# Mutating a minibinder against a CHRD domain-containing protein

The target was a CHRD domain-containing protein from Pseudomonadota.

Target sequence: MKINGLLKIALSLGVIAGATSALADEVKVQLAGSQEVPPVATEARGAADLVVNSDMTVSGKVTTTGVAATMAHIHIGKAGTNGPIALGLIRGAEGEWLVGPGAGFTEAQYAAYKAGELYFNVHSAEHKGGEIRGQIVPPPAGAMSPRQNY

Starting minibinder sequence: QRLSFEEFKENLVENLPPEYFEDFKDLRSLAENLKEATRPAQRAQIRQAIAQFFEANREDLQKLWRKQQ

Co-folded model of the target and the binder:
């Protein structure tokens, strides 16, 4: 038996109109040494993609060039400040750091995200406090994407 | 007390001594996050991040562990 008509009806009639709280933010971040505190002179660069769901789960990754990265994290801190880890990133392929399965923010960390008070940081042996950094700025309210389920 | 290296690492997660707070502030943050997390998948992700911290700092941690033996 085919159930194609059932799926079309469920998608078209009601869920989208009432479910804006189930949407996700998509955030792109550039990382550079000039954003470290204090600034770091380096040619290393990074680019990150982050998805933050309204249930406080997260996904994404950082890619890097020109750095022998030892660790990567999301930290709590306004631009120009340093702070504690919100979320540790998981080493992927060469030059790749993953948010990883199961990742999420606590309520306090999610509030910090919404306030623009989180940042990516990539550490190296030469720069244990961080070599490249990028501030995470949430998209403007009302600029939402449909939730990604795959 | 003599601890294995694995037991030493677990003790750091459970109770980081204050003399290490600045040098291991990242471990302190991860351990606090682990205590606060309630979802099993989230706790597993945090434990994987802790394992990476230990691997990235293996030599320094082994030196510290030997000093306490």
């Amino acid at each position: 038996m085919k159930i194609n008509g059932l799926l079309k009806i469920a998608l078209s009639l009601g869920v989208i109109a009432g479910a804006t709280s189930a949407l996700a933010d998509e955030v792109k971040v550039q990382l550079a040494g000039s954003q470290e505190v204090p600034p770091v002179a380096t040619e290393a660069r990074g680019a990150a993609d982050l998805v933050v769901n309204s249930d406080m789960t997260v996904s994404g990754k950082v890619t890097t060039t020109g750095v022998a990265a030892t660790m990567a994290h999301i930290h709590i801190g306004k631009a120009g400040t340093n702070g504690p880890i919100a979320l540790g990133l998981i080493r992927g392929a060469e030059g790749e750091w993953l948010v990883g399965p199961g990742a999420g923010f606590t309520e306090a960390q999610y509030a910090a995200y919404k306030a623009g008070e989180l940042y990516f940081n990539v550490h190296s042996a030469e720069h244990k406090g961080g070599e490249i950094r990028g501030q995470i700025v949430p998209p403007p309210a009302g600029a939402m994407s449909p939730r990604q389920n795959y | 007390q003599r601890l294995s290296f694995e037991e030493f690492k677990e003790n750091l997660v459970e109770n980081l001594p204050p003399e290490y707070f600045e040098d291991f502030k990242d471990l302190r943050s991860l351990a606090e996050n682990l205590k606060e997390a309630t979802r099993p998948a989230q706790r597993a992700q945090i434990r994987q991040a802790i394992a990476q911290f230990f691997e990235a700092n293996r030599e320094d941690l082994q030196k510290l562990w030997r000093k306490q033996q």

All structures here were modelled, and every verdict on binding is a prediction drawn from those models, not a measurement.

1. E36R, in helix 3 of the binder, was predicted to be harmless, leaving the mutant about level with the starting design. E36 had only grazed the target's T106, and the arginine found no lasting partner, although the binder's Q45 picked up a contact with target P101. Reversing a charge is a drastic chemical change, so the flat result suggested that charge mattered little at this peripheral site. The starting design was kept.

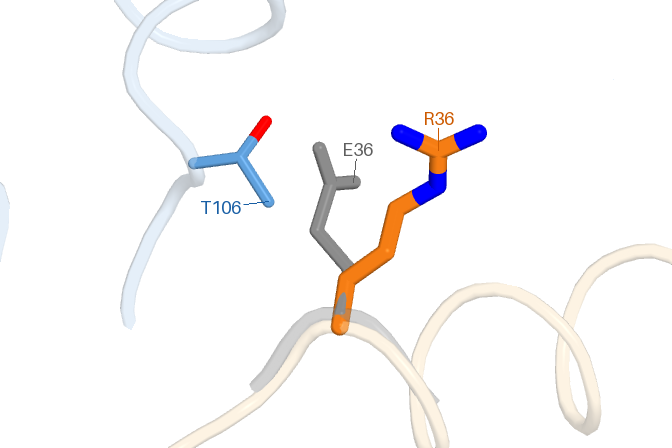
E36R beside target T106, with the old side chain in gray, the new one in orange and the target residue in blue. Throughout, dashed lines are the polar contacts of just the one model drawn; only those that persist from model to model count as bonds in the text.

2. F53I, in helix 4, came out far behind the starting design in the prediction. The phenylalanine ring had rested against M71, on a strand of the target, and with isoleucine the binder could no longer be placed reliably. Methionine's flexible, polarizable side chain sits well against an aromatic face. Isoleucine is hydrophobic too, but it is shorter and has no ring, so it probably could not supply the same surface. F53 stayed.

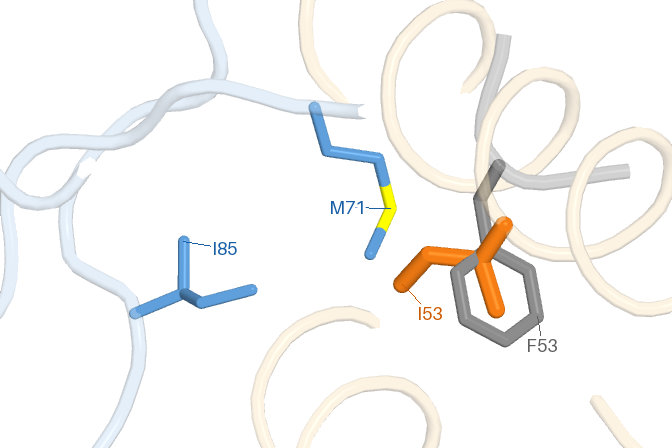
F53I, shown with target residues M71 and I85.

3. E36Q was expected neither to help nor to hurt. Glutamine keeps roughly the shape of glutamate without the charge, and it brushed target T106 just as lightly. With negative, positive and neutral side chains all faring alike, binder position 36 appeared to contribute little to the interface. The mutation was not carried forward.

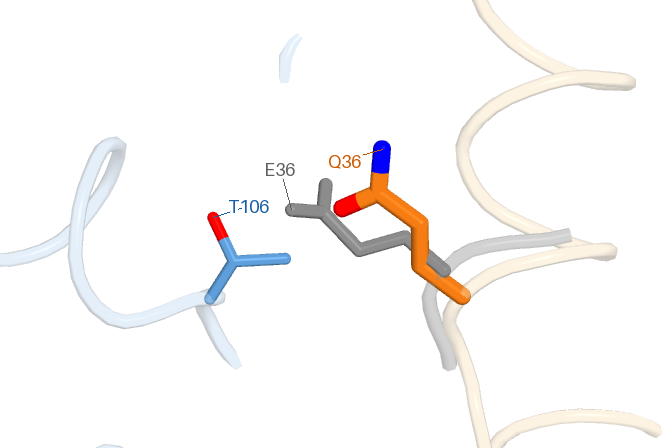
E36Q, shown with target residue T106.

4. A41K, in helix 4, came out about even with the starting design in the prediction. The alanine had made only glancing contact with P101 and G102 in a target loop, and the much longer lysine did no more. Its charged tip could presumably remain in water, where it would cost little and add little. The starting sequence remained the best design so far.

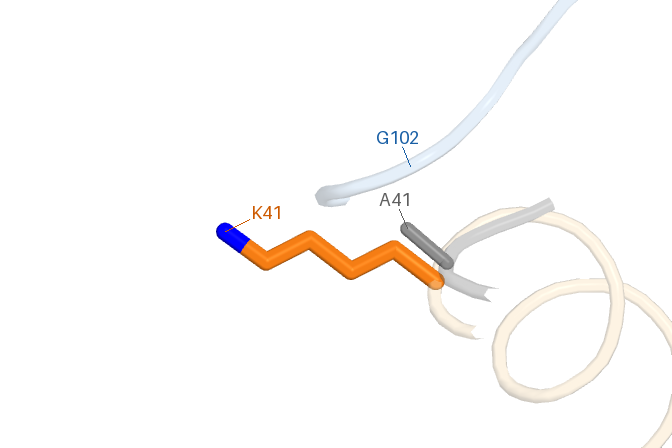
A41K next to target residue G102.

5. Q45N, which shortened a helix 4 side chain by one methylene group, came out ahead in the prediction. Glutamine had hydrogen-bonded to the target backbone at G88 and V99 and leaned on A103. Asparagine instead lay against target G100 and bonded to the backbone of P101. Elsewhere, binder S29 gained contact with target P84, while binder N33 lost its bonds to target A86 and Q109, and binder Q42 lost its bond to target G104. Hydrogen bonding alone was therefore a poor guide to the result. Glycine leaves a loop's backbone exposed, and the shorter amide may have let the binder settle more comfortably against it. The Q45N mutant became the best design so far.

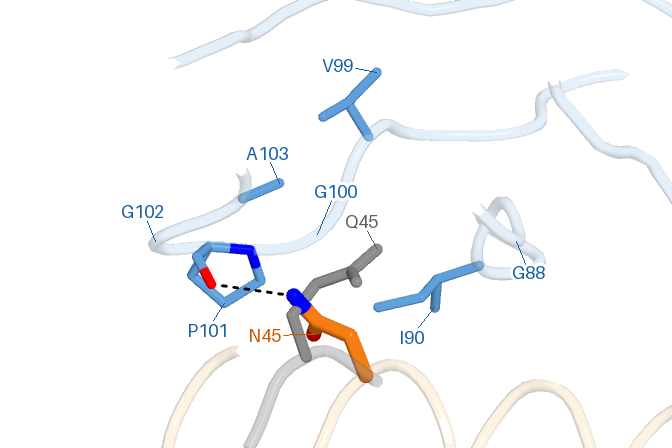
Q45N among target residues G88, I90 and V99 through A103.

6. S29V, made in helix 3 of the Q45N design, was predicted to be very harmful. Serine had nestled against the target's loop residues P84 and I85 and hydrogen-bonded to the I85 backbone. The valine mutant gave no trustworthy model of the complex. Valine removes the hydroxyl and adds a branch close to the main chain, and either change could have spoiled such a close approach. Serine was retained.

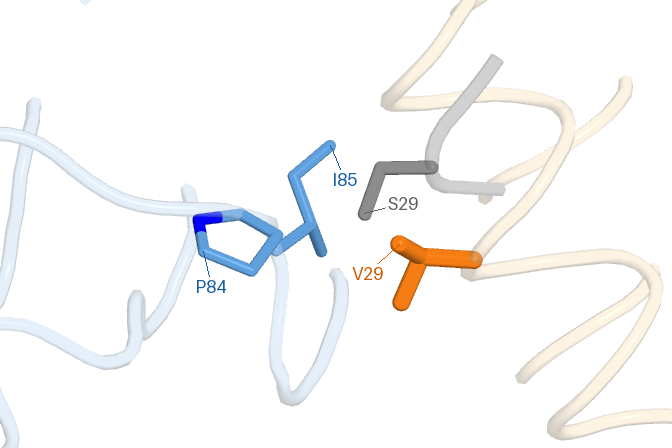
S29V, shown with target residues P84 and I85.

7. Q42H, in helix 4, fell far behind the best design so far in the prediction. Q42 had no stable partner in that design, whereas histidine lay against target G104 and bonded to its backbone. Binder D26 also gained a bond to the target's I85 backbone, and binder N33 recovered its bonds to A86 and Q109. However, N33 lost its bond to I85, binder S29 no longer pressed against I85, and binder N45 came away from target G100. The ring may have won its local contact by nudging the binder out of a better overall fit. The mutation was dropped.

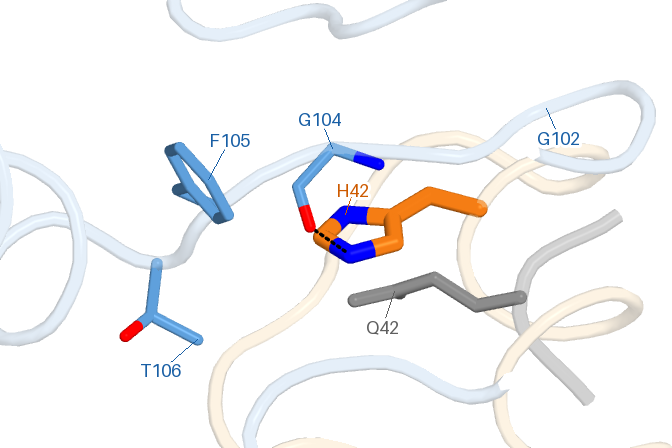
Q42H with target residues G102, G104, F105 and T106.

8. S29T was expected to hurt badly. Threonine still touched target I85, but it lost serine's contact with P84 and the hydrogen bond to the I85 backbone. Having a hydroxyl was evidently not enough. Threonine and valine both branch at the beta carbon, the first atom of the side chain, so their shared failure suggested that this spot had room only for something small and unbranched. S29 again stayed.

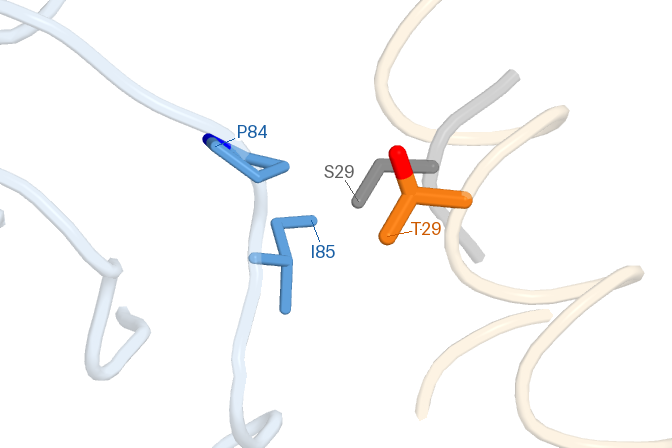
S29T beside target residues P84 and I85.

9. L30V, in helix 3, was predicted to be strongly harmful. Leucine had made a hydrophobic contact with target I85, and with valine the binder had no dependable position on the target. Valine is one carbon smaller and branches earlier, so it may have met I85 poorly. Beta-branched residues are also less favorable in helices than leucine, which could have added to the cost. Leucine was kept.

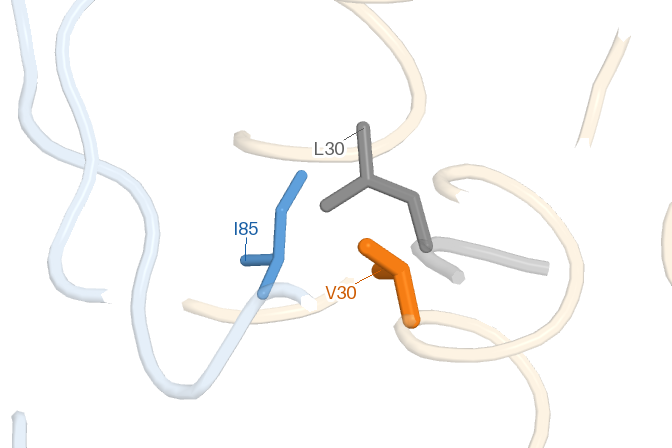
L30V, shown with target residue I85.

10. N33Y, also in helix 3, came out a long way behind in the prediction. The asparagine had hydrogen-bonded to the backbone of target I85, while the tyrosine mutant yielded no convincing bound arrangement. That left no new contacts to interpret, but a reasonable guess was that the large, rigid ring could not fit where the helix met the target loop. The Q45N design remained the best so far.

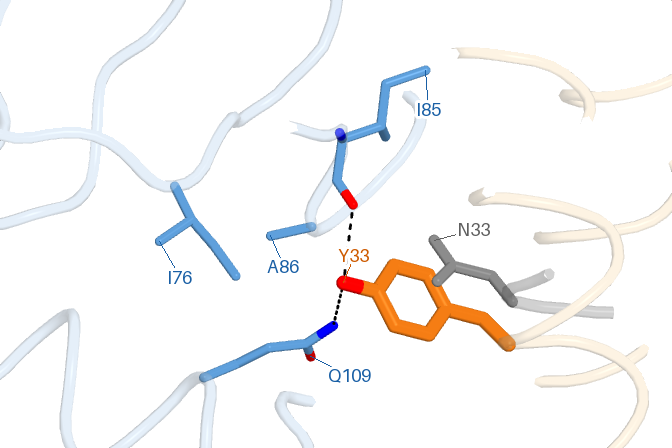
N33Y among target residues I76, I85, A86 and Q109.

11. F53Y was expected to hurt, though not severely. Tyrosine lay against target M71 as phenylalanine had, so the contacts did not explain the setback. One possibility was that the added hydroxyl became partly shielded from water without finding a hydrogen-bond partner. The mutation was not adopted.

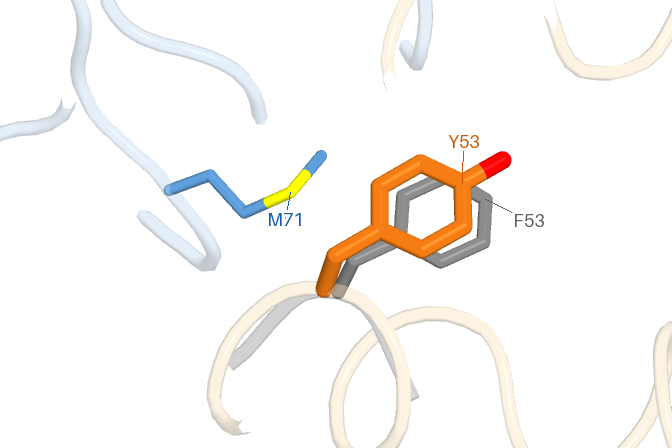
F53Y next to target residue M71.

12. F53W came out behind the best design so far in the prediction. Tryptophan also preserved the contact with target M71, but its larger ring system gained nothing further. Both aromatic replacements had kept a defined complex, which isoleucine had not done in the starting design. Together, the variants suggested that the site favored an aromatic ring and that plain phenylalanine fitted it best, so F53 remained.

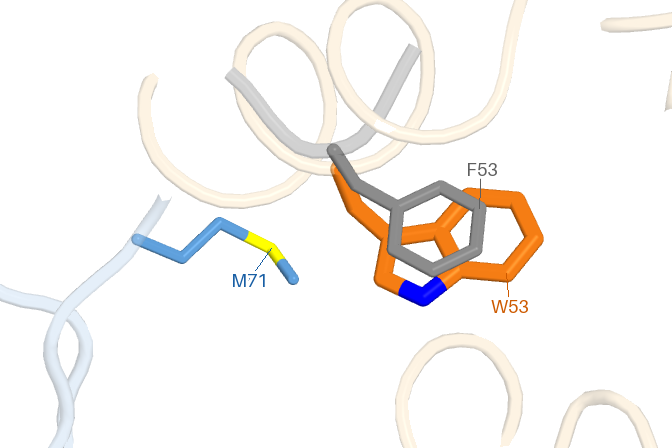
F53W, shown with target residue M71.

13. N45K was predicted to do a great deal of harm. Asparagine had rested on target G100 and bonded to the P101 backbone, and with lysine no reliable complex emerged. The order at this binder position was now asparagine, then glutamine, then lysine, which ran from shortest to longest. That pattern pointed to a tight space suited to a compact amide, although lysine's charge may also have been costly to bury. N45 was kept.

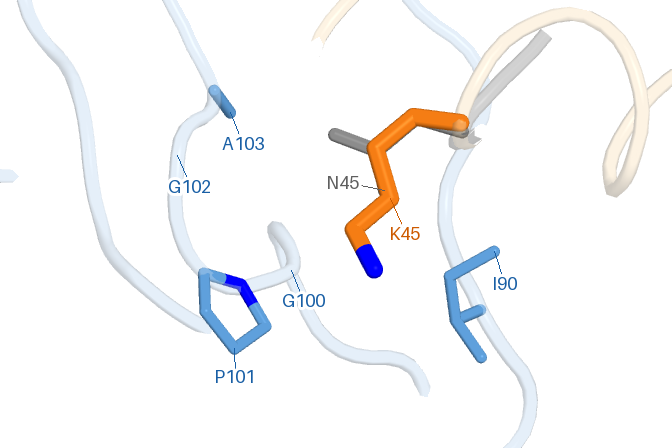
N45K with target residues I90 and G100 through A103.

14. Q52M, in helix 4, landed far behind in the prediction. Glutamine had hydrogen-bonded to the target backbone at L89 and R91. Methionine, similar in length but without an amide, gave up those bonds and touched target W97 instead. Hydrogen bonds to backbone are directional and can hold a helix in register along a strand, and the new hydrophobic contact apparently could not take over that job. Q52 stayed.

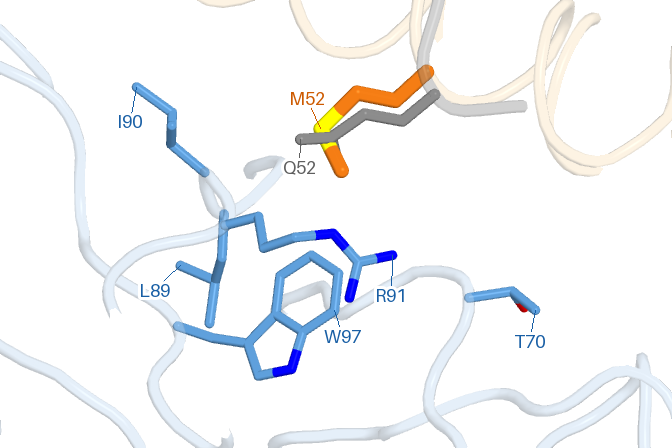
Q52M among target residues T70, L89, I90, R91 and W97.

15. L30I was expected to hurt greatly. Isoleucine has the same atoms as leucine and still lay against target I85, so the contacts offered no explanation. Like valine, however, it branches at the beta carbon. The result suggested that leucine's shape, or its greater ease in a helix, mattered beyond hydrophobicity alone. The mutation was discarded.

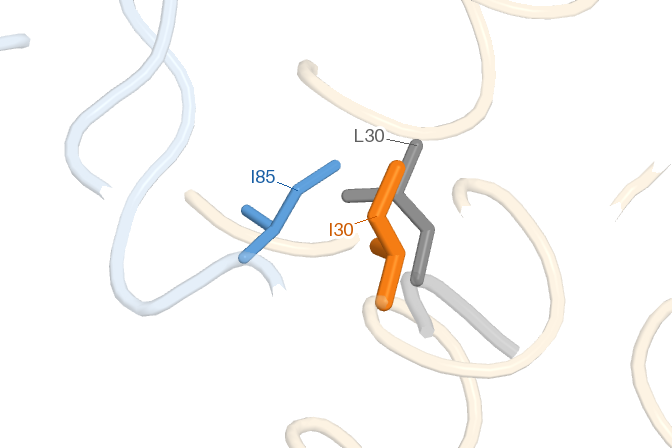
L30I beside target residue I85.

16. L30F came out far behind the best design so far in the prediction. The ring kept leucine's contact with target I85 and also reached G88. Binder N33 regained its bonds to target A86 and Q109, and binder N45 traded its snug contact with target G100 for a backbone hydrogen bond there, while binder S29 lost touch with target P84. The rearrangement resembled that of Q42H, suggesting that extra bulk had again shifted the binder's seating. Leucine, now favored over smaller, equal-sized and larger replacements, was retained.

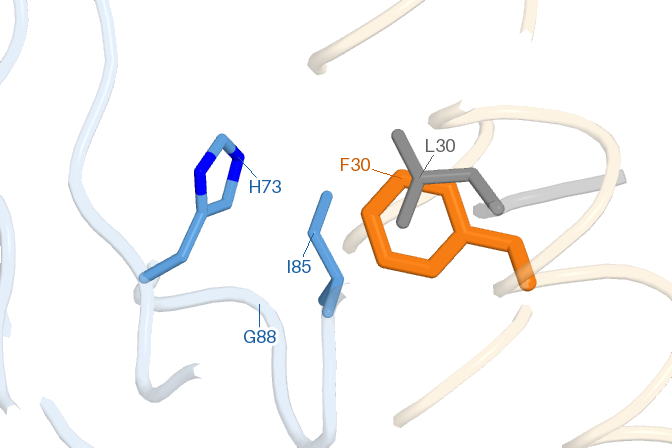
L30F with target residues H73, I85 and G88.

17. A56E, in helix 4, was predicted to be highly harmful. Glutamate touched target M71 as alanine had, but contacts loosened elsewhere. Binder Q52 lost its bond to the target's L89 backbone, and binder S29 and N45 no longer sat against target I85 and G100, respectively. A longer, charged side chain is a poor match for a close nonpolar contact, and it may have levered the binder away from its other footholds. Alanine stayed.

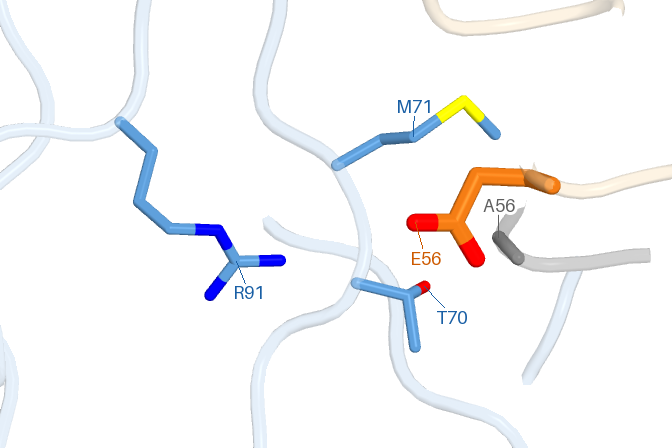
A56E, shown with target residues T70, M71 and R91.

18. A49N, in helix 4, was expected to help, coming out ahead of the Q45N design. In that design, alanine had only skimmed G88 on a target strand. Asparagine settled against G88 and hydrogen-bonded to the backbone of neighboring L89, with no contacts lost elsewhere. It probably filled the space left by glycine's lack of a side chain while giving exposed backbone a polar partner. The Q45N/A49N mutant became the best design so far.

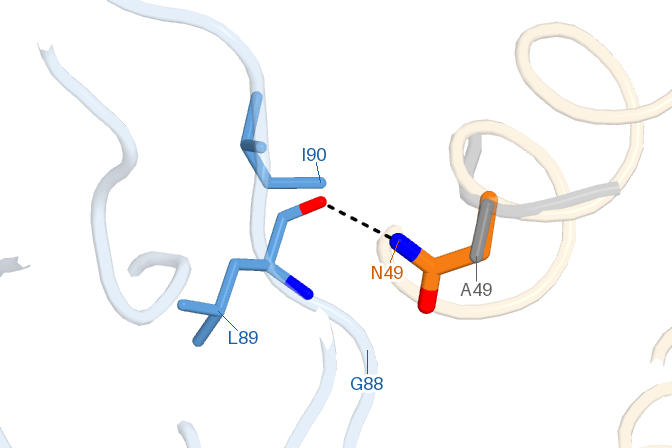
A49N beside target residues G88, L89 and I90.

19. N33L, added to Q45N/A49N, was predicted to be harmless but brought no clear gain. Asparagine's hydrogen bond to the backbone of target I85 gave way to a nonpolar contact with the same residue. Leucine has a branching pattern like asparagine's, and the exchange seemed roughly even. Set beside N33Y, this suggested that size and shape mattered more at binder position 33 than the hydrogen bond did. N33 was kept.

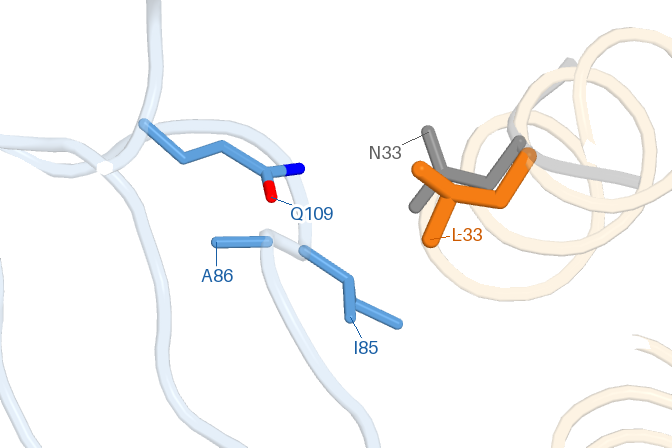
N33L with target residues I85, A86 and Q109.

The best design overall was Q45N/A49N, which came out ahead of the starting design in the prediction and had a confidently modelled interface.

Final minibinder sequence: QRLSFEEFKENLVENLPPEYFEDFKDLRSLAENLKEATRPAQRANIRQNIAQFFEANREDLQKLWRKQQ

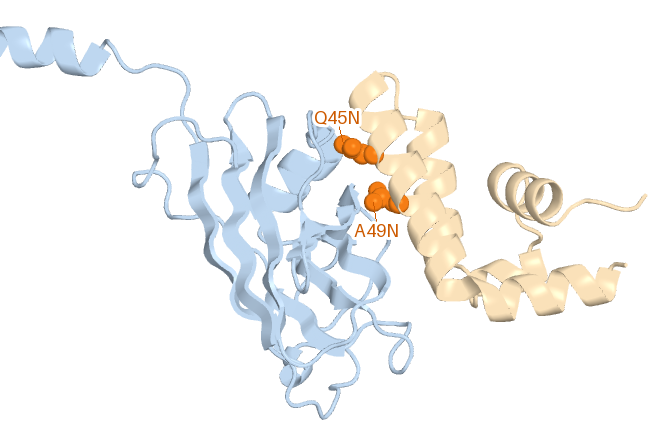
The whole final complex, with the target in pale blue, the binder in pale orange and the side chains introduced by Q45N/A49N as orange spheres.

Against this target, the predictions favored a binder that met exposed backbone with neutral amides of the proper length. On binder helix 4, that meant a short asparagine at 45 for the target's G100 and P101, another at 49 for G88 and L89, and glutamine at 52 for the backbone of L89 and R91. Farther along the helix, phenylalanine at 53 and a small alanine at 56 suited target M71. The final model also showed binder N57 hydrogen-bonding to target K128 and binder D60 forming a salt bridge with it, while binder Q48 rested on target I90, but no mutation tested those contacts.

On helix 3, the predictions favored a close fit around target P84 and I85: serine at 29, leucine at 30 and a medium-sized residue, asparagine or leucine, at 33, alongside the untested D26. Binder positions 36 and 41 tolerated the changes tried. The predictions disfavored beta branching at 29 or 30, rings at 30, 33 or 42, long charged side chains at 45 or 56, loss of the amide at 52, and each replacement tried for F53. New contacts alone did not make a design better, and mutants that loosened the fit of binder S29 and N45 against the target's loops were predicted to bind much less well, whatever they gained elsewhere.